# Side-chain replacements in a minibinder against thioredoxin

Our target is thioredoxin from Eubacteriales.

Target sequence: MKAMEINREQFEQMVNGEKAVLIDFWAPWCGYCRRLGPAYEKIAEEYNGGGLLTVGKVNIDEEKELAEKEKIEVIPTLVLYKNGTAVDSIVAPESKAMIEAFIEQALKK

Starting binder sequence: NPNRNFRPVFVVTPEDKDLSEAEVEARYNRILAAFKKGGHVFSEEEEKDMRRQFFDAIEEVRKEYQ

Here is the predicted structure of the unmutated complex.
């Protein structure tokens, strides 16, 4: 399943839900964001539909207030949420393997 | 109040015009640390350029929204 494009309301529902949530904060004008896209979609295919992690993305041009509230200062930034709170983040990971390692480590927190 | 003038990698907003110099420095240091955590290795020259780009982005917001 593809990464979910989510708005502020969906974000609040997801991060306060039972599963951990991984969010890619991105923008269409960001070259690094676009290059990360294929690896991120593979992560979404692997984790979405499972019981442990929901994988989505937020376009910060469409959700400026959410990006400010979540203190996104640079893109692309991946944030992992557990129990309604951000537990870890990583900026511009260079590979799918780095995203996987980040997920595994963040889920243990 | 979209911020069309911020640099593509850095997320700056009109409200950032009011950041103190200490707050700007802290924000830059957090951003740099986050890139390094993501596996990026920067030369001295690359760090200087990234710092200049960030501080230029803040200065543009300060000038535009005075």
């Amino acid at each position: 399943m593809k990464a979910m494009e989510i708005n502020r309301e969906q974000f609040e529902q997801m991060v306060n839900g039972e599963k951990a949530v991984l969010i890619d904060f991105w923008a269409p004008w960001c070259g690094y964001c676009r290059r990360l896209g294929p690896a991120y979609e593979k992560i979404a295919e692997e984790y979405n539909g499972g019981g442990l992690l929901t994988v989505g993305k937020v376009n910060i041009d469409e959700e400026k207030e959410l990006a400010e509230k979540e203190k996104i200062e640079v893109i692309p930034t991946l944030v992992l949420y557990k129990n309604g709170t951000a537990v870890d983040s990583i900026v511009a990971p260079e590979s799918k393997a780095m995203i996987e390692a980040f997920i595994e480590q963040a889920l243990k927190k | 109040n979209p911020n069309r003038n911020f640099r593509p990698v850095f997320v700056v907003t009109p409200e950032d015009k009011d950041l103190s110099e200490a707050e700007v420095e802290a924000r830059y240091n957090r951003i740099l640390a986050a890139f390094k955590k993501g596996g990026h290795v920067f030369s001295e020259e690359e760090e200087k350029d990234m710092r200049r780009q960030f501080f230029d982005a803040i200065e543009e917001v300060r000038k535009e929204y005075q």

The structures and binding effects we discuss all come from computation, and none has been measured.

## 1. G38A

We begin in the binder's second helix, where Gly38 only grazes the target, from Ile90 to Glu94 and at Met98. With G38A, predicted affinity improves, and this candidate becomes the running best.

The new methyl group rests against target Ile90, while binder Pro8 gains contact with target Tyr32 and Ala92. Alanine probably fills a small gap, and it also favors a helix more than glycine does.

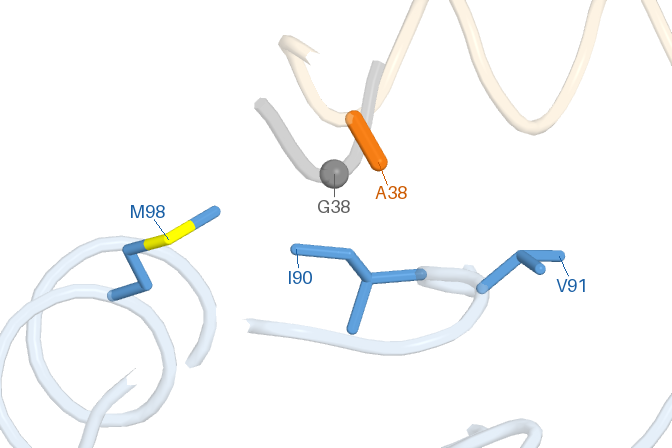
G38A near target Ile90, Val91 and Met98, with the old side chain in gray, the new one in orange and target residues in blue. Dashes in these pictures mark polar contacts in a single prediction; the description keeps to bonds found in a majority of the models.

## 2. A38V

Now we enlarge that alanine, which touches target Ile90. Following A38V, the modelled complex shows impaired binding, so Ala38 stays.

Valine still reaches Ile90, but binder Lys37 loses its salt bridge to target Asp88. The likely reading is that this spot accommodates a methyl group, while a branched side chain disturbs the fit nearby.

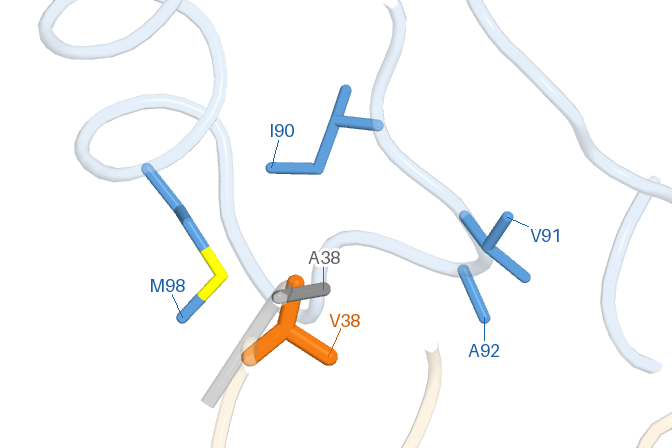
A38V beside target Ile90, Val91, Ala92 and Met98.

## 3. P8D

Pro8, in the binder's opening loop, lies against target Tyr32 and Ala92. The P8D variant is predicted to bind far more strongly than the running best, and takes its place.

Asp8 touches target Trp29 and Cys30 and hydrogen-bonds to the backbone of Gly31. Next door, binder Val9 shifts from target Trp29 and Cys30 to Tyr32 and Val74. Why might aspartate suit this spot? Gly31 begins a target helix, where exposed backbone NH groups tend to welcome a negative charge.

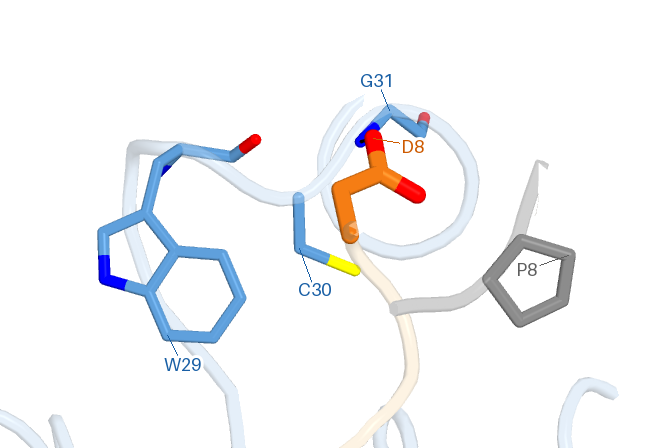
P8D with target Trp29, Cys30 and Gly31, the old binder laid onto the new pose.

## 4. H40G

Binder His40, in the loop after the second helix, contacts target Ala92 and Glu94 and hydrogen-bonds to the Ala92 backbone. The computed affinity with H40G trails that of the running best, so we keep histidine.

Glycine makes no lasting contact with the target, and binder Ile31 also loses touch with target Glu73. Removing the ring plausibly both shrinks the interface and loosens the loop.

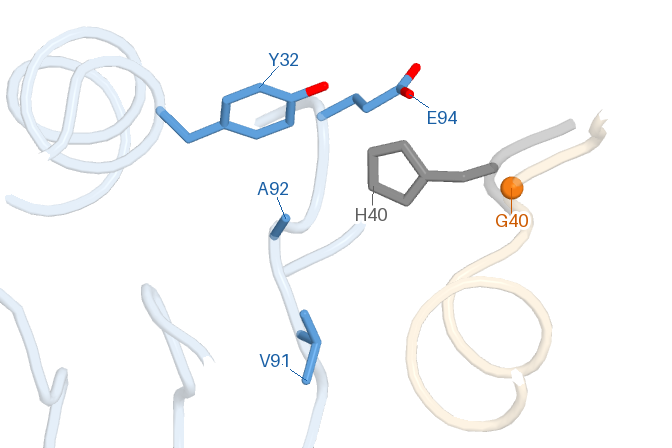
H40G near target Tyr32, Val91, Ala92 and Glu94.

## 5. V11Y

Val11, in the binder's opening loop, nestles among target Ile60, Ile72, Glu73, Val74 and Ile75, pairing its backbone with that of Glu73. Our summary for V11Y is a predicted setback, and valine stays.

Tyrosine keeps the backbone hydrogen bond and reaches target Ala67, but gives up Ile72, Val74 and Ile75. It seems too long to settle into the hydrophobic patch that valine occupies.

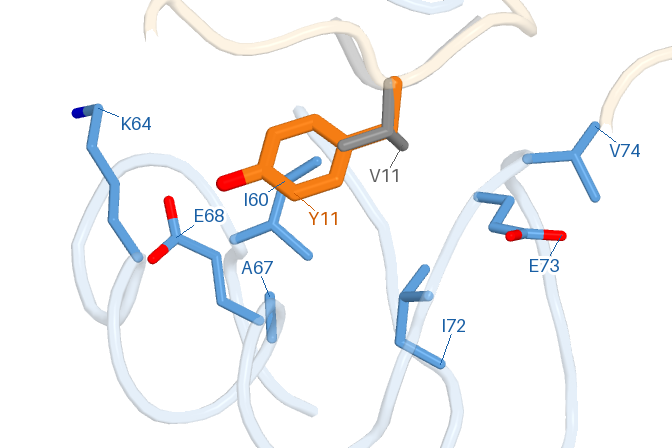
V11Y among target Ile60, Ala67, Ile72, Glu73 and Val74.

## 6. E21D

Glu21 sits in the binder's second helix without any regular target contact. When we shorten it with E21D, predicted affinity is maintained, and the running best stands.

Aspartate doesn't engage the target either. Keeping the same charge away from the interface presumably changes little.

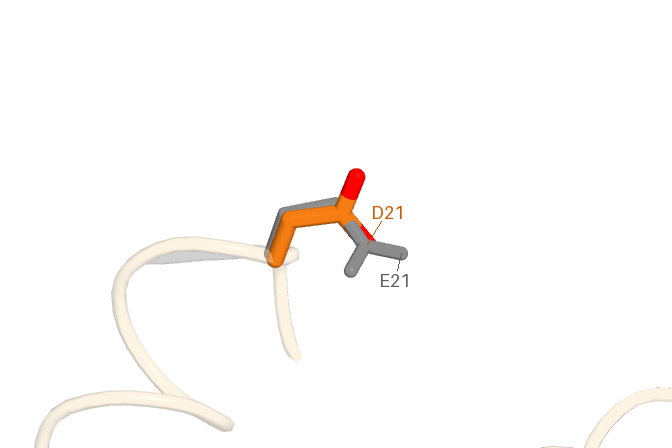
E21D, with no target residue close enough to be drawn.

## 7. H40N

We return to binder His40, with its hold on target Ala92 and Glu94, and try asparagine. Following H40N, the complex is expected to bind less well, so the replacement is dropped.

Asn40 only brushes those residues, and the hydrogen bond to Ala92 is gone. Together with the glycine result, this suggests that polarity alone is insufficient and that the ring's size matters.

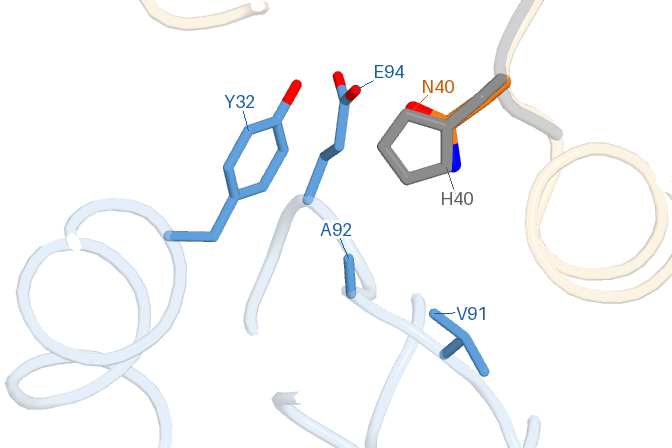
H40N beside target Tyr32, Val91, Ala92 and Glu94.

## 8. V9Y and V11Y

This candidate changes two binder loop residues. Val9 touches target Tyr32 and Val74 and pairs with the Ile75 backbone, while Val11 occupies the patch around target Ile60 and Ile72. The predicted affinity with V9Y and V11Y roughly equals that of the running best, and neither is carried forward.

Both backbone hydrogen bonds survive. Tyr9 meets target Tyr32, Pro76 and Ala92, while Tyr11 sheds the same contacts as before. Since V11Y alone is a setback on this background, V9Y appears to compensate, perhaps through its broader surface.

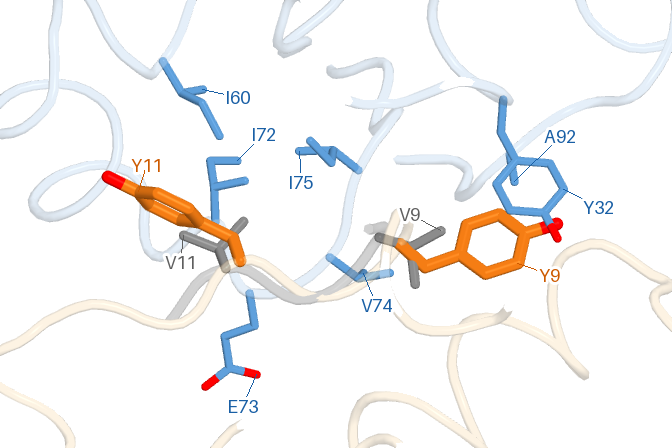
V9Y and V11Y with target Tyr32, Ile60, Ile72 through Ile75, and Ala92.

## 9. V9T and H40F

Here we replace binder Val9, which touches target Tyr32 and Val74, along with binder His40, which touches target Ala92 and Glu94. V9T with H40F amounts to a predicted improvement, and both enter the running best.

Thr9 keeps target Tyr32 and the backbone bond to Ile75, but leaves Val74. Phe40 gives up histidine's hydrogen bond, retains Ala92 and Glu94, and adds Tyr32. Aromatic packing could explain the gain, but neither replacement is tested alone, so we cannot assign the credit.

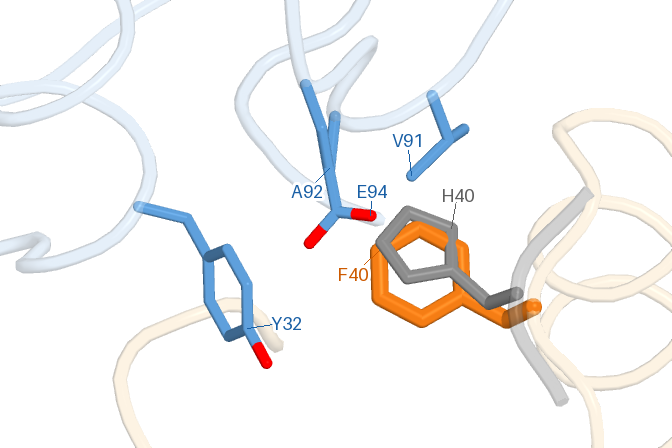
H40F near target Tyr32, Val91, Ala92 and Glu94.

## 10. I31Q

Ile31, on the binder's second helix, leans against target Glu73 and Val74. With I31Q, computed affinity worsens, so isoleucine remains.

Glutamine makes only glancing contact with either residue. A flexible side chain with a polar tip is probably a poorer cover for the hydrophobic Val74.

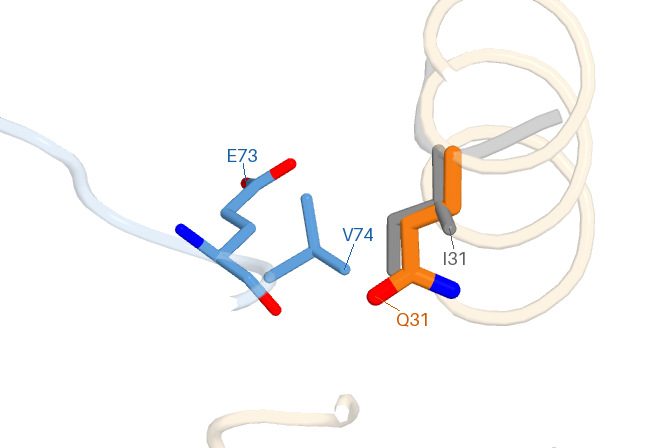
I31Q opposite target Glu73 and Val74.

## 11. D8Q and V11Y

Binder Asp8 contacts target Trp29, Cys30 and Gly31, and binder Val11 sits in its patch around target Ile72. Following D8Q and V11Y together, modelled binding is impaired, and we keep neither.

Gln8 hydrogen-bonds to the backbones of target Trp29 and Gly31, but loses Cys30 and carries no charge. Tyr11 again forfeits target Ile72, Val74 and Ile75. That alone might account for the decline, so glutamine's own effect remains open.

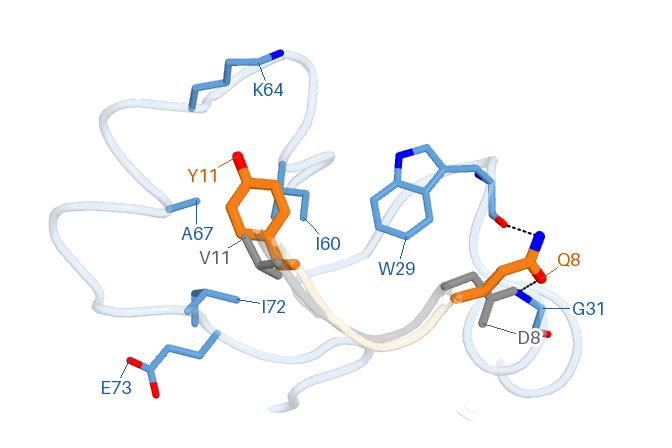
D8Q and V11Y with target Trp29, Gly31, Ile60, Ala67, Ile72 and Glu73.

## 12. F35L

Phe35 extends from the binder's second helix to target Val74 and Val91. The F35L variant is predicted to bind far more weakly than the running best, and we set it aside.

Leucine loses Val74 and scarcely reaches Val91, and binder Lys37 loses its hydrogen bond to the backbone of target Ser89. Being hydrophobic is apparently not enough, as spanning these valines seems to take the ring's reach.

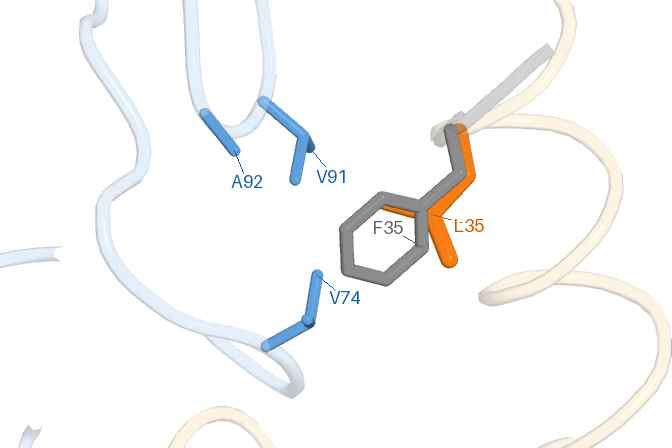
F35L beside target Val74, Val91 and Ala92.

## 13. F10S

Phe10, in the binder's opening loop, only skims target Trp29 and Glu73. The expected affinity with F10S falls far below that of the running best, so phenylalanine stays.

Serine skims the same residues, and binder Asp8 loses contact with target Trp29. These contacts hardly explain so large a drop. Perhaps the ring supports the binder's own structure, holding its neighbors in position for backbone pairing.

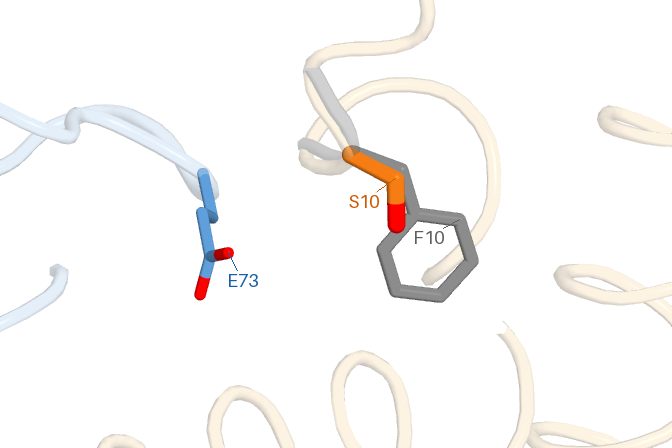
F10S near target Glu73.

## 14. D8L and I31K

We next change both binder Asp8, bonded to the backbone of target Gly31, and binder Ile31, which lies against target Glu73 and Val74. In sum, D8L with I31K is a large predicted setback, and neither is retained.

The binder cannot be placed reliably on the target, so we have no new contacts to read. Leucine cannot make aspartate's side-chain hydrogen bond, and lysine brings charge to a hydrophobic contact. Either or both could be responsible.

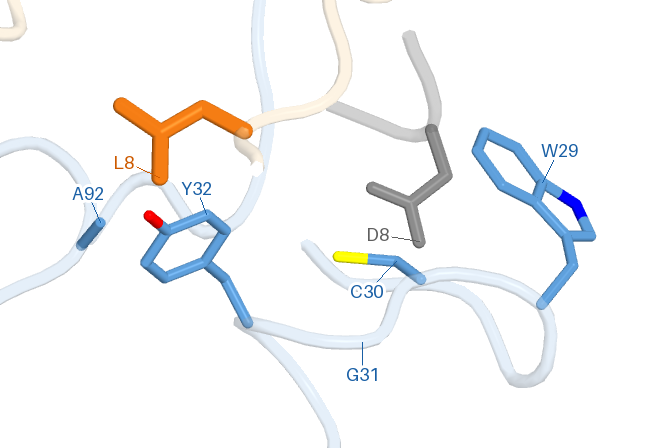
D8L with target Trp29, Cys30, Gly31, Tyr32 and Ala92, the variant laid onto the earlier design's pose.

## 15. D18H

Asp18 belongs to the binder's first helix and has no consistent partner on the target. With D18H, predicted affinity holds about level, and we stay with the running best.

Histidine finds no partner either, which suggests that the charge here matters little to binding.

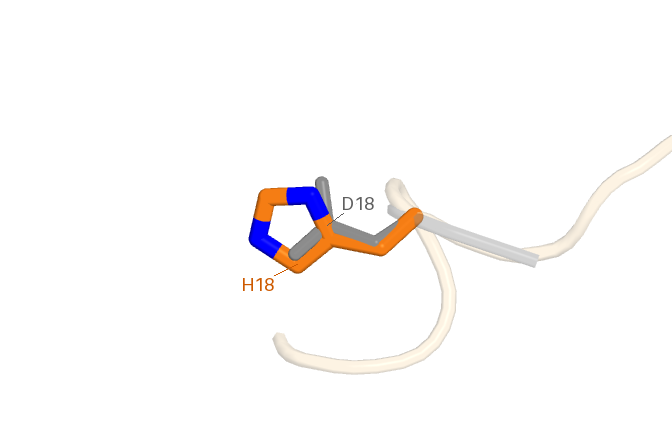
D18H, with no target residue near enough to appear.

## 16. D8I

Now binder Asp8 changes alone, at its seat against target Trp29, Cys30 and Gly31. Following D8I, the modelled complex shows greatly impaired binding, so aspartate stays.

Isoleucine makes only faint contact with those residues, and the hydrogen bond disappears. Proline and isoleucine both fare far worse than aspartate, supporting the idea that this helix end prefers a hydrogen-bond acceptor.

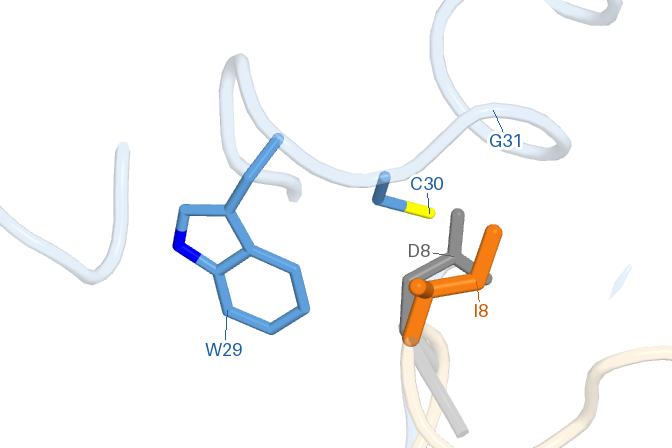
D8I beside target Trp29, Cys30 and Gly31.

## 17. V12L

Val12 lies in the binder's opening loop and makes no sustained target contact. The V12L variant is expected to bind about as well as the running best, and is not adopted.

Leucine also stays clear of the target. Although it adjoins binder Val11, its side chain probably points away from the interface.

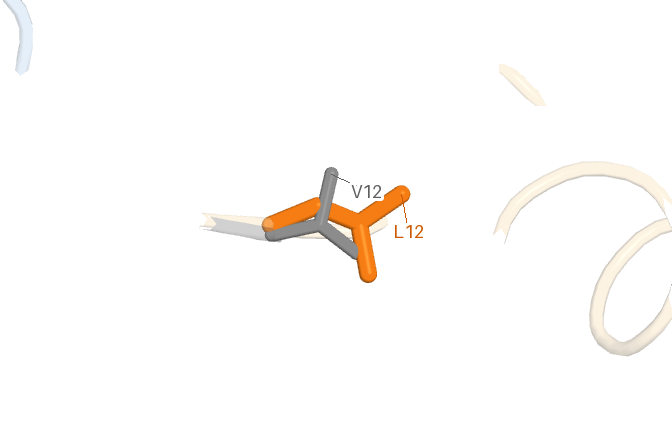
V12L, with no target residue within drawing range.

## 18. F35M

We revisit binder Phe35, the bridge between target Val74 and Val91, with methionine. The computed affinity with F35M trails that of the running best, so we keep the ring.

Methionine holds Val91 but loses Val74. Binder Ala34, Lys37 and Phe40 also lose contacts with target Val91, Ser89 and Glu94, respectively. The penalty is smaller than with leucine, possibly because the longer side chain still reaches Val91.

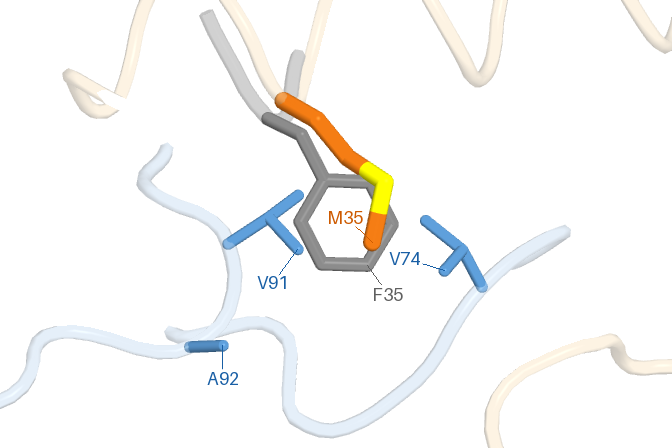
F35M near target Val74, Val91 and Ala92.

## What this target wants from a binder

The best design overall is candidate 9, carrying P8D, V9T, G38A and H40F, and it is predicted to bind far better than the start.

Final binder sequence: NPNRNFRDTFVVTPEDKDLSEAEVEARYNRILAAFKKAGFVFSEEEEKDMRRQFFDAIEEVRKEYQ

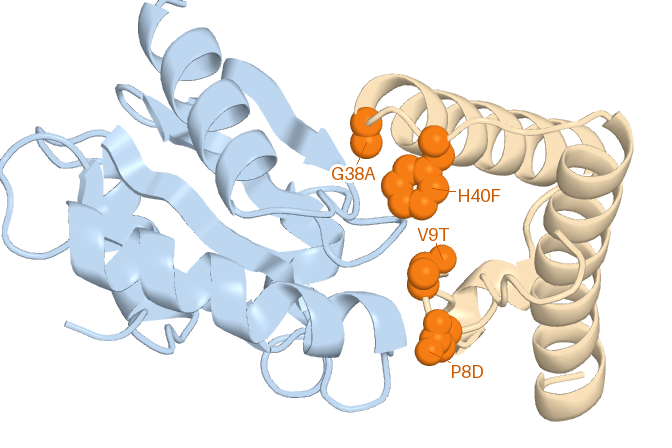
The whole final complex, with the target in pale blue, the binder in pale orange and side chains that differ from the start as orange spheres.

In the binder's opening loop, the predictions favor aspartate at position 8, facing the backbone of target Gly31. Binder positions 9 and 11 pair with the backbones of target Ile75 and Glu73. Position 9 appears tolerant, whereas position 11 prefers compact valine to tyrosine. Binder Phe10 is worth keeping despite its slight contact.

Along the binder's second helix, the predictions favor hydrophobic side chains of fitting size: Ile31 against target Val74, Phe35 across target Val74 and Val91, and a small Ala38 against target Ile90. Just beyond, position 40 does best with a ring, with Phe40 favored in combination with Thr9. Binder Arg27 and Arg30 form salt bridges to target Glu73, as binder Lys37 does to target Asp88, though no candidate tests them.

What should we avoid in the binder? The predictions argue against a hydrophobic residue at position 8, extra bulk at 11 or 38, a polar residue at 31, and the loss of the ring at 10, 35 or 40.